Side-chain changes in a minibinder against a sulfotransferase

The starting design is a 65-residue minibinder with three helices, set against the sulfotransferase 1E1-like protein of Ptychodera flava.

Target sequence: MAKQSWFFYNRLYFSDAFYNKQLFESQAIDEWDIRPDDIVVVTYPKSGTYWMLKAVSSLKTDLNLILPQTERSVRIDMLYEDDTHLSGSYAERVKAVKKFFHEMPSPRLLYFHLPPQFLPRKWIEGEKKCKVICVSRNPKDVCVSEYLFQKTLGEHGMDFTWDEWVIAFMEGKVRFGSWLENVVGWNRYGLKDNVLHVRFEDMKKDLRSVLATVADFLDCPKTKEELDNVTERCTFTSMRKGQEFYQKYSPFGDGNSSCSEKRHLRKGQVGDWKNHFTVAQNELFDAEITQRAEQHGLKFVYDTSNE

Starting binder: MRREPTPKELVKAYIKSGGNFADFEVIMREEYGVEDEGEIDEYFEDAQEMAHVVDNGIIELDLDD

Here is the predicted structure of the unmutated complex.
Amino acid sequence: MAKQSWFFYNRLYFSDAFYNKQLFESQAIDEWDIRPDDIVVVTYPKSGTYWMLKAVSSLKTDLNLILPQTERSVRIDMLYEDDTHLSGSYAERVKAVKKFFHEMPSPRLLYFHLPPQFLPRKWIEGEKKCKVICVSRNPKDVCVSEYLFQKTLGEHGMDFTWDEWVIAFMEGKVRFGSWLENVVGWNRYGLKDNVLHVRFEDMKKDLRSVLATVADFLDCPKTKEELDNVTERCTFTSMRKGQEFYQKYSPFGDGNSSCSEKRHLRKGQVGDWKNHFTVAQNELFDAEITQRAEQHGLKFVYDTSNE
Amino acid sequence: MRREPTPKELVKAYIKSGGNFADFEVIMREEYGVEDEGEIDEYFEDAQEMAHVVDNGIIELDLDD
């Protein structure tokens, strides 16, 4: 009957399409060995995960980021996912995934989408902590991005109108739970030297400055030239033969009406939420989400035109 | 004139890239004119999640022409 059902666990809602409740209840994640030289990028989804992973890999070149053909093998929260393609019992599957992570050479680069209560409790709060980079994005743009993604899932996604979706997002009745619970959770650990907070909007505005901060946090300082080179690789702002080739063979090659208003969705842009929120929704969202995040010291950029 | 890649196109690009972000970036730039890293990051995440859902048989996409 249920095309998609939801379960509630440890303050969050999860979809049966992606997650298995028994995996959460087993708490097998607490058995993982944490290495002091692990680096974990944490994001609420739609907040710049792979951009930061690329940045970290470019800054710290001795990392062992073993990305098999599917990056799921390096994402910690996949231990909570119901992967019907794995054979064997639940215990055998968990053992295989844990063996894979155990055999990765140090230092490891890992990533995670859930708040800290879903990592091994020893990871953040224990005697051996690894470094965590938490990338967050303004929750209005995240809300829109998640809505658009859920619509592509058809009957296996949430069948909400935009008006219903905004309420569900504020209540945390969405795929990865409450955005507020997530970022507040990681911000609580931001008072420890192990967690660096980065805003997606700062990466968009001044990537070089963000990369300098990340390099210092990772104890891999860069010369000015090295930092400039990494920044270029992480922005694709340099003119390359590929870009010149694309413009030459584009059907819009003269650039007259180039990347104009015909682009319907501007993923990864700051301020797209204005194309979806009504004034009333924005006021409610501010009261329930934005202002509460600010009470915890979390401030974001919602509009680049005011810079 | 650029248009947003469709869900089918994103999944195909993800598969063609072998799940590698750097290769996906090349595809997004060369085939769709998407050069902004924030946009590519979001497209990659969507494509990865859709590919996971398709691979598990939750959603069926016709990847043929």
């Amino acid at each position: 009957m249920a095309k998609q059902s939801w379960f509630f666990y440890n303050r969050l809602y999860f979809s049966d399409a992606f997650y298995n409740k028994q995996l959460f209840e087993s708490q097998a994640i607490d058995e993982w060995d944490i290495r002091p030289d692990d680096i974990v990028v944490v994001t609420y989804p739609k907040s710049g995960t792979y951009w930061m992973l690329k940045a970290v890999s470019s800054l710290k070149t001795d990392l062992n980021l073993i990305l098999p053909q599917t990056e799921r093998s390096v994402r910690i929260d996949m231990l909570y996912e119901d992967d019907t393609h794995l054979s064997g019992s639940y215990a055998e599957r968990v053992k295989a995934v844990k063996k894979f992570f155990h055999e990765m050479p140090s230092p490891r680069l890992l990533y995670f989408h859930l708040p800290p209560q879903f990592l091994p409790r020893k990871w953040i709060e224990g005697e051996k902590k690894c470094k965590v980079i938490c990338v967050s994005r303004n929750p209005k743009d995240v809300c829109v991005s998640e809505y658009l993604f859920q619509k592509t899932l058809g009957e296996h996604g949430m069948d909400f109108t935009w008006d219903e979706w905004v309420i569900a997002f504020m209540e945390g009745k969405v795929r990865f739970g409450s955005w507020l619970e997530n970022v507040v959770g990681w911000n609580r650990y931001g008072l420890k030297d192990n967690v660096l907070h980065v805003r997606f909007e700062d990466m968009k505005k001044d990537l070089r400055s963000v990369l300098a901060t990340v390099a210092d946090f990772l104890d891999c300082p860069k010369t000015k030239e090295e930092l400039d080179n990494v920044t270029e690789r992480c922005t694709f702002t340099s003119m390359r033969k590929g870009q010149e080739f694309y413009q030459k063979y584009s059907p819009f090659g003269d650039g007259n009406s180039s990347c104009s208003e015909k682009r319907h969705l501007r993923k990864g842009q700051v301020g797209d939420w204005k194309n979806h929120f009504t004034v009333a929704q924005n006021e409610l969202f501010d009261a329930e989400i934005t202002q509460r995040a600010e009470q915890h010291g979390l401030k974001f950029v919602y509009d680049t035109s005011n810079e | 004139m650029r248009r947003e890649p469709t869900p089918k196109e994103l999944v195909k690009a993800y598969i063609k890239s072998g799940g590698n972000f750097a290769d996906f970036e090349v595809i997004m730039r060369e085939e769709y004119g998407v050069e902004d890293e924030g946009e590519i990051d979001e497209y990659f995440e969507d494509a990865q999640e859709m590919a996971h859902v398709v691979d598990n048989g939750i959603i069926e996409l016709d990847l043929d022409d």

The binder's acidic third helix runs along target residues Lys46, Tyr50, Trp51, Phe149 and Lys267, while its second helix meets target Lys54 and Phe236. However plausible, all structures and binding effects here are computed, not measured. Each mutant is made from the reference, the best design so far. Changed residues always belong to the binder, and their contact partners to the target.

1. Glutamate 37 to leucine alters a third-helix residue that lies against target Trp51 and forms a salt bridge with Lys54. The mutant is predicted to perform like the reference, which stays. In a shifted pose, leucine touches both residues and Cys234, so nonpolar contact may offset the lost charge pair.

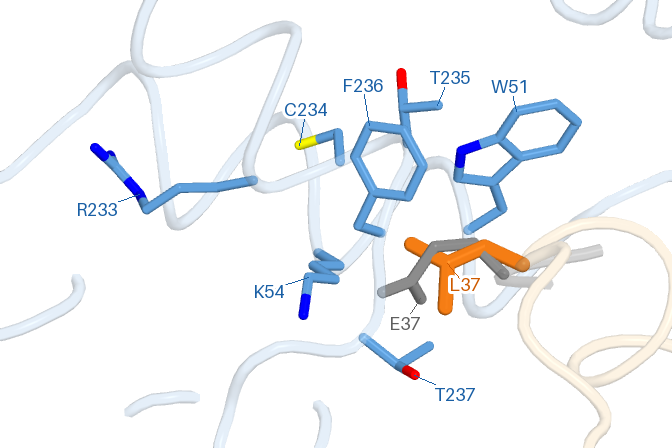
Glutamate 37 (gray) to leucine (orange), with target residues including Trp51, Lys54 and Cys234 in blue. Throughout, dashed lines are the polar contacts of just the one model drawn; the discussion ignores those that don't recur across predictions.

2. Arginine 29 to methionine comes with aspartate 41 to valine. Arg29 rests on target Phe236, and Asp41 hydrogen-bonds to the backbone from Gly48 through Trp51. Predicted binding falls sharply, and no reliable pose emerges. Valine cannot make those hydrogen bonds, a likely cause, though neither change is tested alone.

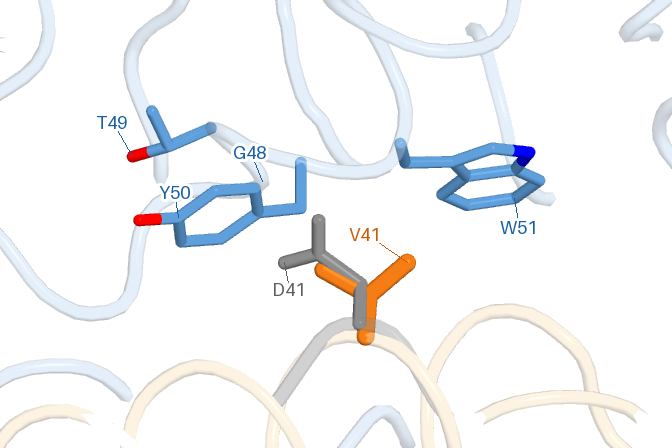
Aspartate 41 to valine, with target Gly48, Thr49, Tyr50 and Trp51.

3. Arginine 2 and phenylalanine 44 both change to glutamine. Arg2 sits near the like charge of target Arg263, while Phe44 lies against Tyr50 and Glu71. Against the reference, modelled binding is far weaker, and the binder cannot be placed with confidence. Easing repulsion should do little harm, so suspicion falls on the lost aromatic ring.

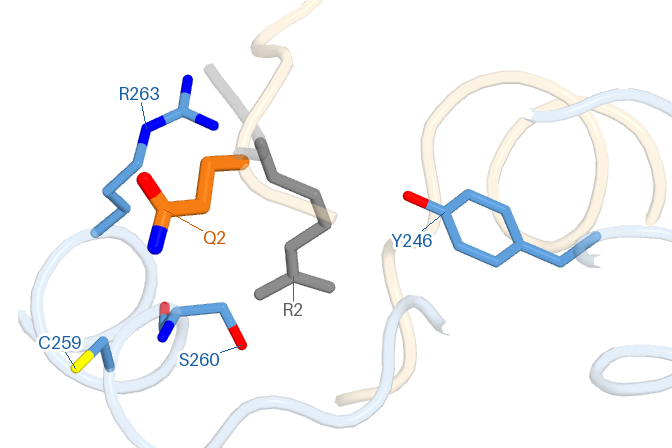
Arginine 2 to glutamine, with target Tyr246, Cys259, Ser260 and Arg263.

4. Arginine 29 to glutamate joins glycine 38 to tyrosine. Arg29 contacts target Phe236, and Gly38 only grazes Trp51, Phe200 and Gly268. The predicted verdict is steady binding, and neither change is kept. Tyr38 reaches Trp51 and hydrogen-bonds to Lys204, while Glu29 bonds to Thr237. The pose shifts and binder Asp36 loses its salt bridge to Lys204, so gains and losses may cancel.

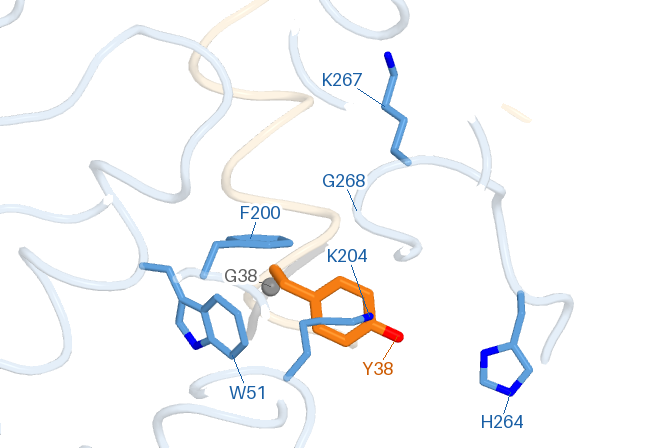
Glycine 38 to tyrosine, with target Trp51, Phe200, Lys204 and Gly268.

5. Glutamate 39 to proline accompanies glutamate 42 to glutamine. Both glutamates touch target Lys267, and Glu42 also pairs with Arg137 and hydrogen-bonds to Ser145 and Gly268. This binder is expected to engage far less tightly than the reference, and it has no dependable pose. Proline may disturb the third helix, and glutamine cannot form salt bridges; either could be responsible.

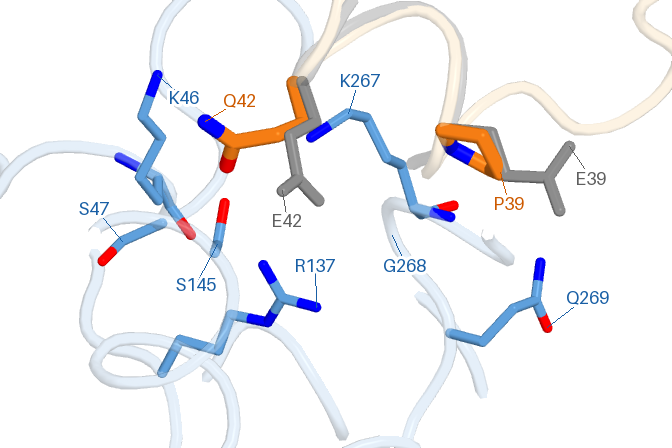
Glutamate 42 to glutamine and glutamate 39 to proline, laid onto the earlier pose, with target Arg137, Ser145 and Lys267.

6. Asparagine 56 to lysine alters the end of the third helix, where asparagine hydrogen-bonds to target His85. The computed outcome is positive for binding, and this mutant becomes the reference. Lys56 forms a salt bridge with Asp83, and binder His52 gains contact with Glu81. A positive charge probably suits this acidic target loop.

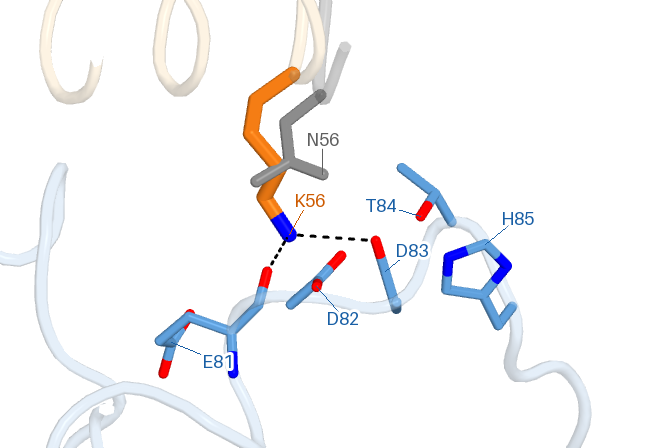
Asparagine 56 to lysine, with target Glu81, Asp83 and His85.

7. Glutamate 35 to tyrosine and aspartate 36 to glutamine alter the loop before the third helix. Glu35 has no consistent partner in the reference, whereas Asp36 pairs with target Lys204. The mutant is predicted to underperform the reference badly, leaving its placement uncertain. Losing the salt bridge may matter, but so may the added bulk of tyrosine.

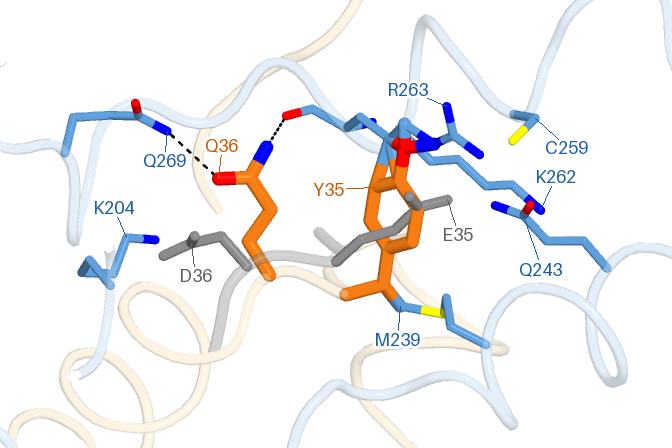
Glutamate 35 to tyrosine and aspartate 36 to glutamine, with target Lys204, Gln243 and Arg263.

8. Glutamate 4 to tryptophan comes with glutamate 49 to asparagine. Glu4 touches target Leu265, while Glu49 bridges to Lys46, Arg75 and Arg175. Predicted binding is far down. The pose shifts, Trp4 meets Leu148, and Asn49 keeps only its contact with Phe149. The cost could come from the missing salt bridges, the bulky tryptophan or both.

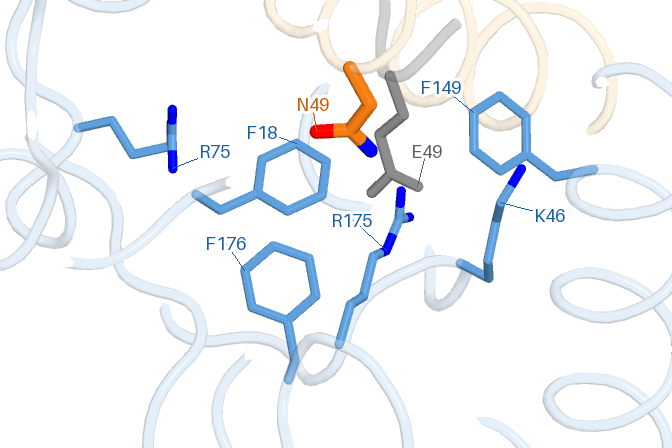
Glutamate 49 to asparagine, with target Lys46, Arg75, Phe149 and Arg175.

9. Asparagine 20 to aspartate joins glutamate 37 to methionine. Asn20 brushes target Gln69, and Glu37 contacts Trp51, Cys234 and Thr235 while pairing with Lys54. Modelled binding is stronger than the reference's, so both changes carry forward. Met37 lies against Trp51 and Thr235, and Asp20 has no stable partner. These contacts do not explain the gain, and leucine's neutral result suggests that a nonpolar residue at 37 is not enough.

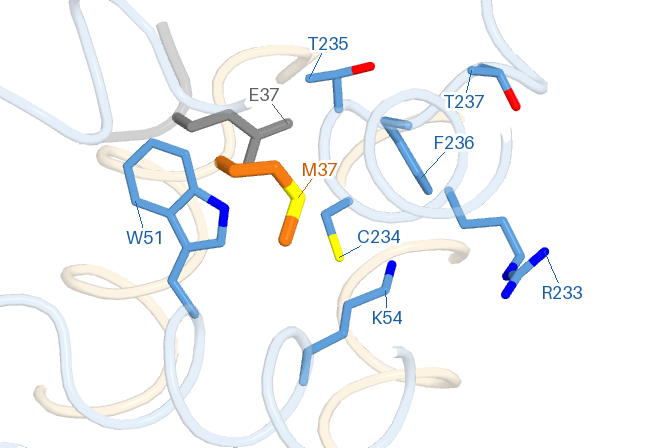
Glutamate 37 to methionine, with target Trp51, Lys54, Cys234 and Thr235.

10. Isoleucine 58 to glutamate alters the binder's tail, where isoleucine touches target Ala17 and its backbone hydrogen-bonds to His156. The predicted verdict is worsened binding. Glu58 only skims His156, the pose moves, and binder Glu49 and His52 lose contact with Phe18. A nonpolar side chain probably helps seat the tail.

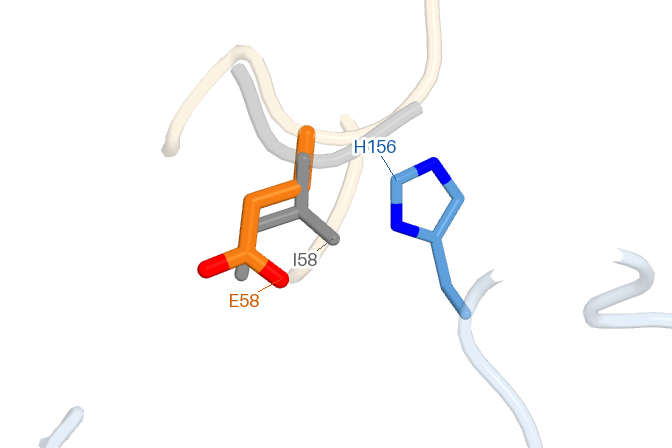
Isoleucine 58 to glutamate near target His156, with the old binder laid onto the new pose.

11. Aspartate 36 to histidine accompanies aspartate 46 to leucine. Asp36 pairs with target Lys204, and Asp46 pairs with Lys46 and touches Phe149. The binder is expected to hold far less tightly than the reference, and no trustworthy pose results. Each change removes an acid facing a lysine, a plausible cost, but their shares cannot be separated.

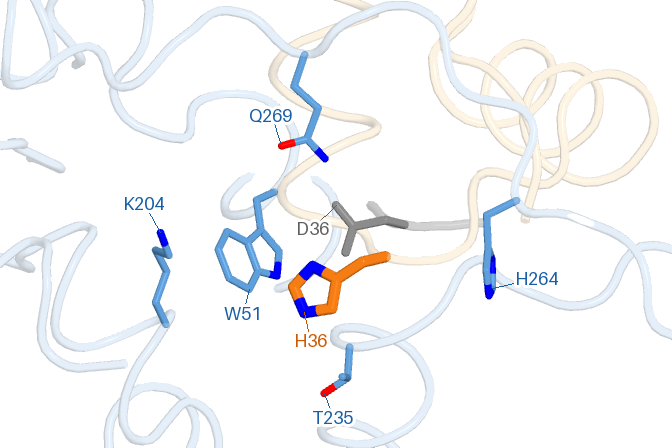
Aspartate 36 to histidine, with target Trp51, Lys204 and Thr235.

12. Glutamate 35 to isoleucine comes with glutamate 45 to aspartate. Glu35 scarcely reaches target Phe236, while Glu45 hydrogen-bonds to His113 and the Lys46 backbone. The computed outcome is flat, and the reference stands. Ile35 contacts Phe236, Thr237 and Arg240. Asp45 loses His113 but keeps the backbone bond and forms a salt bridge with Lys46, suggesting that a shorter acid can serve here.

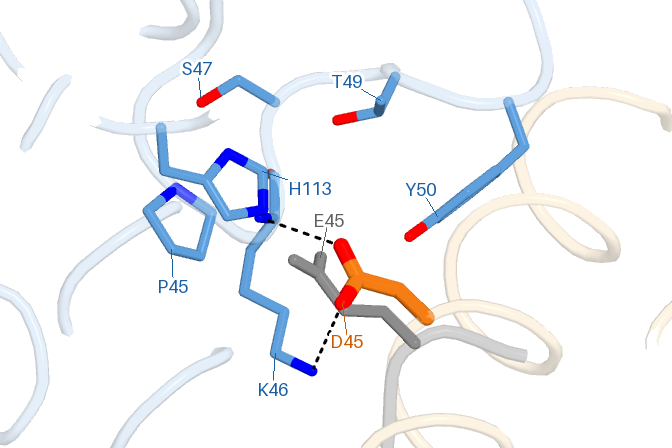
Glutamate 45 to aspartate, with target Pro45, Lys46, Tyr50 and His113.

13. Glutamate 49 to asparagine now appears alone. Glu49 pairs with target Lys46 and Arg175 and lies against Phe18 and Phe149. The mutant is predicted to match the reference and is not kept. In a shifted pose, Asn49 retains both aromatic contacts without the salt bridges. Those bridges seem dispensable, which points toward Trp4 in mutant 8, although the reference has since changed.

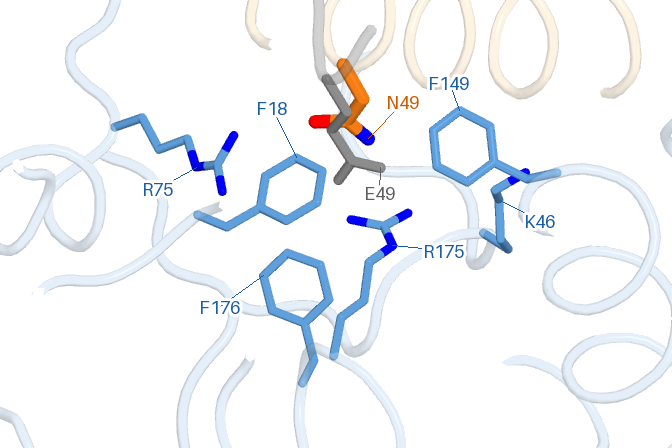
Glutamate 49 to asparagine, with target Phe18, Lys46, Phe149 and Arg175.

14. Glutamate 31 to phenylalanine joins valine 53 to leucine. Glu31, on the second helix, has no regular partner, and Val53 touches target Phe18. Predicted binding goes up, and this mutant becomes the reference. The pose shifts, Phe31 settles among Phe245, Tyr246, Tyr249, Pro251 and Phe252, and Leu53 reaches Leu153 as well as Phe18. Covering the aromatic patch is an appealing explanation, though leucine may also contribute.

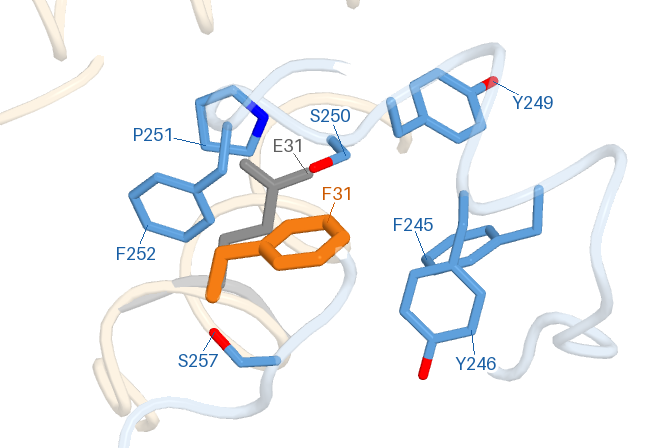
Glutamate 31 to phenylalanine near target Phe245, Tyr246, Tyr249 and Phe252, with the old binder laid onto the new pose.

15. Isoleucine 59 to threonine alters a tail residue resting on target His156. Against the reference, modelled binding is weaker. Thr59 still touches His156 and new contacts appear elsewhere, so the contacts offer no clear explanation. The smaller, more polar side chain may cover the histidine less well.

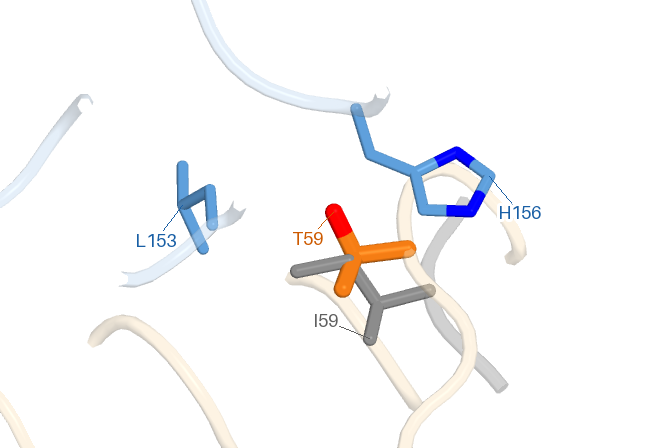
Isoleucine 59 to threonine, with target Leu153 and His156.

16. Glutamate 45 to arginine replaces a residue that touches target Pro45 and Tyr50 and binds both the backbone and side chain of Lys46. The predicted verdict is greatly worsened binding. Arg45 hydrogen-bonds to His113 but lies near Arg75 and Arg175, and binder Glu49 loses its bridge to Lys46. Since aspartate is tolerated, reversing the charge in this basic pocket is the likely problem.

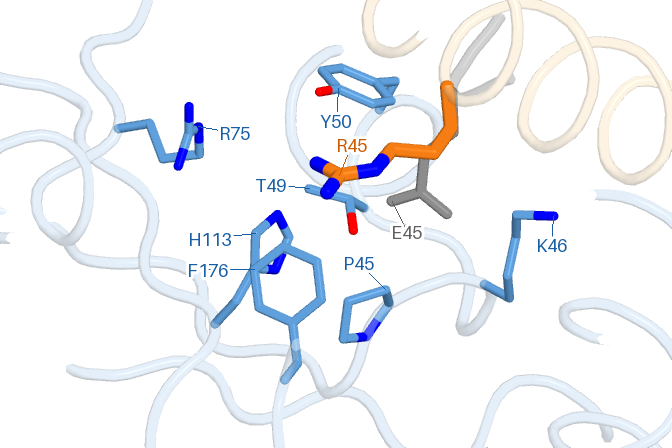
Glutamate 45 to arginine, with target Lys46, Tyr50, Arg75 and His113.

17. Phenylalanine 21 to isoleucine alters the second helix where it meets target Tyr50, Trp51 and Lys54. The binder is expected to engage about as tightly as the reference, which is retained. Ile21 loses Trp51 but keeps Tyr50 and Lys54, so a smaller nonpolar side chain appears sufficient.

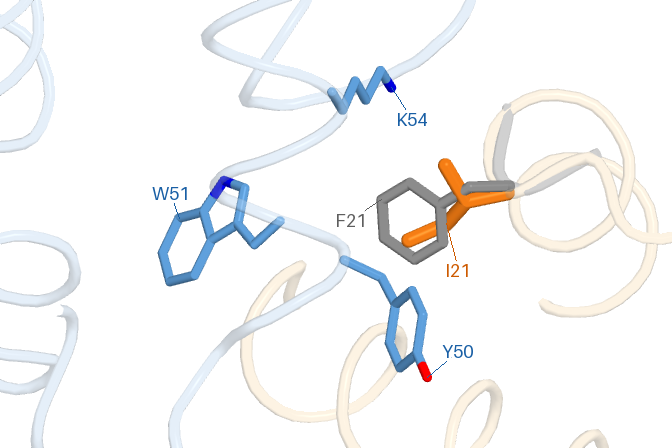
Phenylalanine 21 to isoleucine, with target Tyr50, Trp51 and Lys54.

The best design overall is mutant 14, carrying Asp20, Phe31, Met37, Leu53 and Lys56. It is predicted to bind far better than the start, with a confidently modelled interface. In this complex, binder Asp20 pairs with target Arg72, and binder Lys56 with target Glu81.

Final binder: MRREPTPKELVKAYIKSGGDFADFEVIMREFYGVEDMGEIDEYFEDAQEMAHLVDKGIIELDLDD

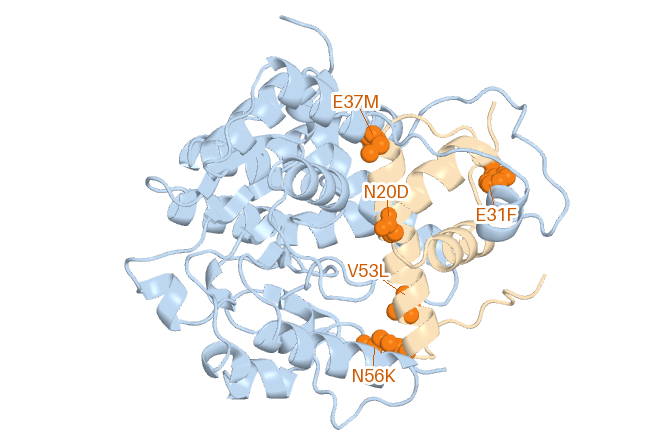
The final complex, with the target pale blue, the binder pale orange and side chains that differ from the start as orange spheres.

The predictions favor an acidic center on the binder: Asp36 facing target Lys204, Asp41 against the backbone from Gly48 to Trp51, Glu42 facing Arg137, and acids at 45 and 46 beside Lys46. Of these positions, only 45 is changed alone, so the case for the others is less direct.

Around that center, they favor nonpolar binder residues: Phe31 in the target's aromatic patch, Met37 on Trp51, Leu53 by Phe18 and Leu153, and isoleucines 58 and 59 near His156. The first three are supported only by paired changes. Lysine at binder position 56 suits the target's acidic loop, while positions 21 and 49 allow some latitude. The predictions argue against arginine at 45, polar replacements for the tail isoleucines, and combinations that strip away the central acids or the ring of binder Phe44.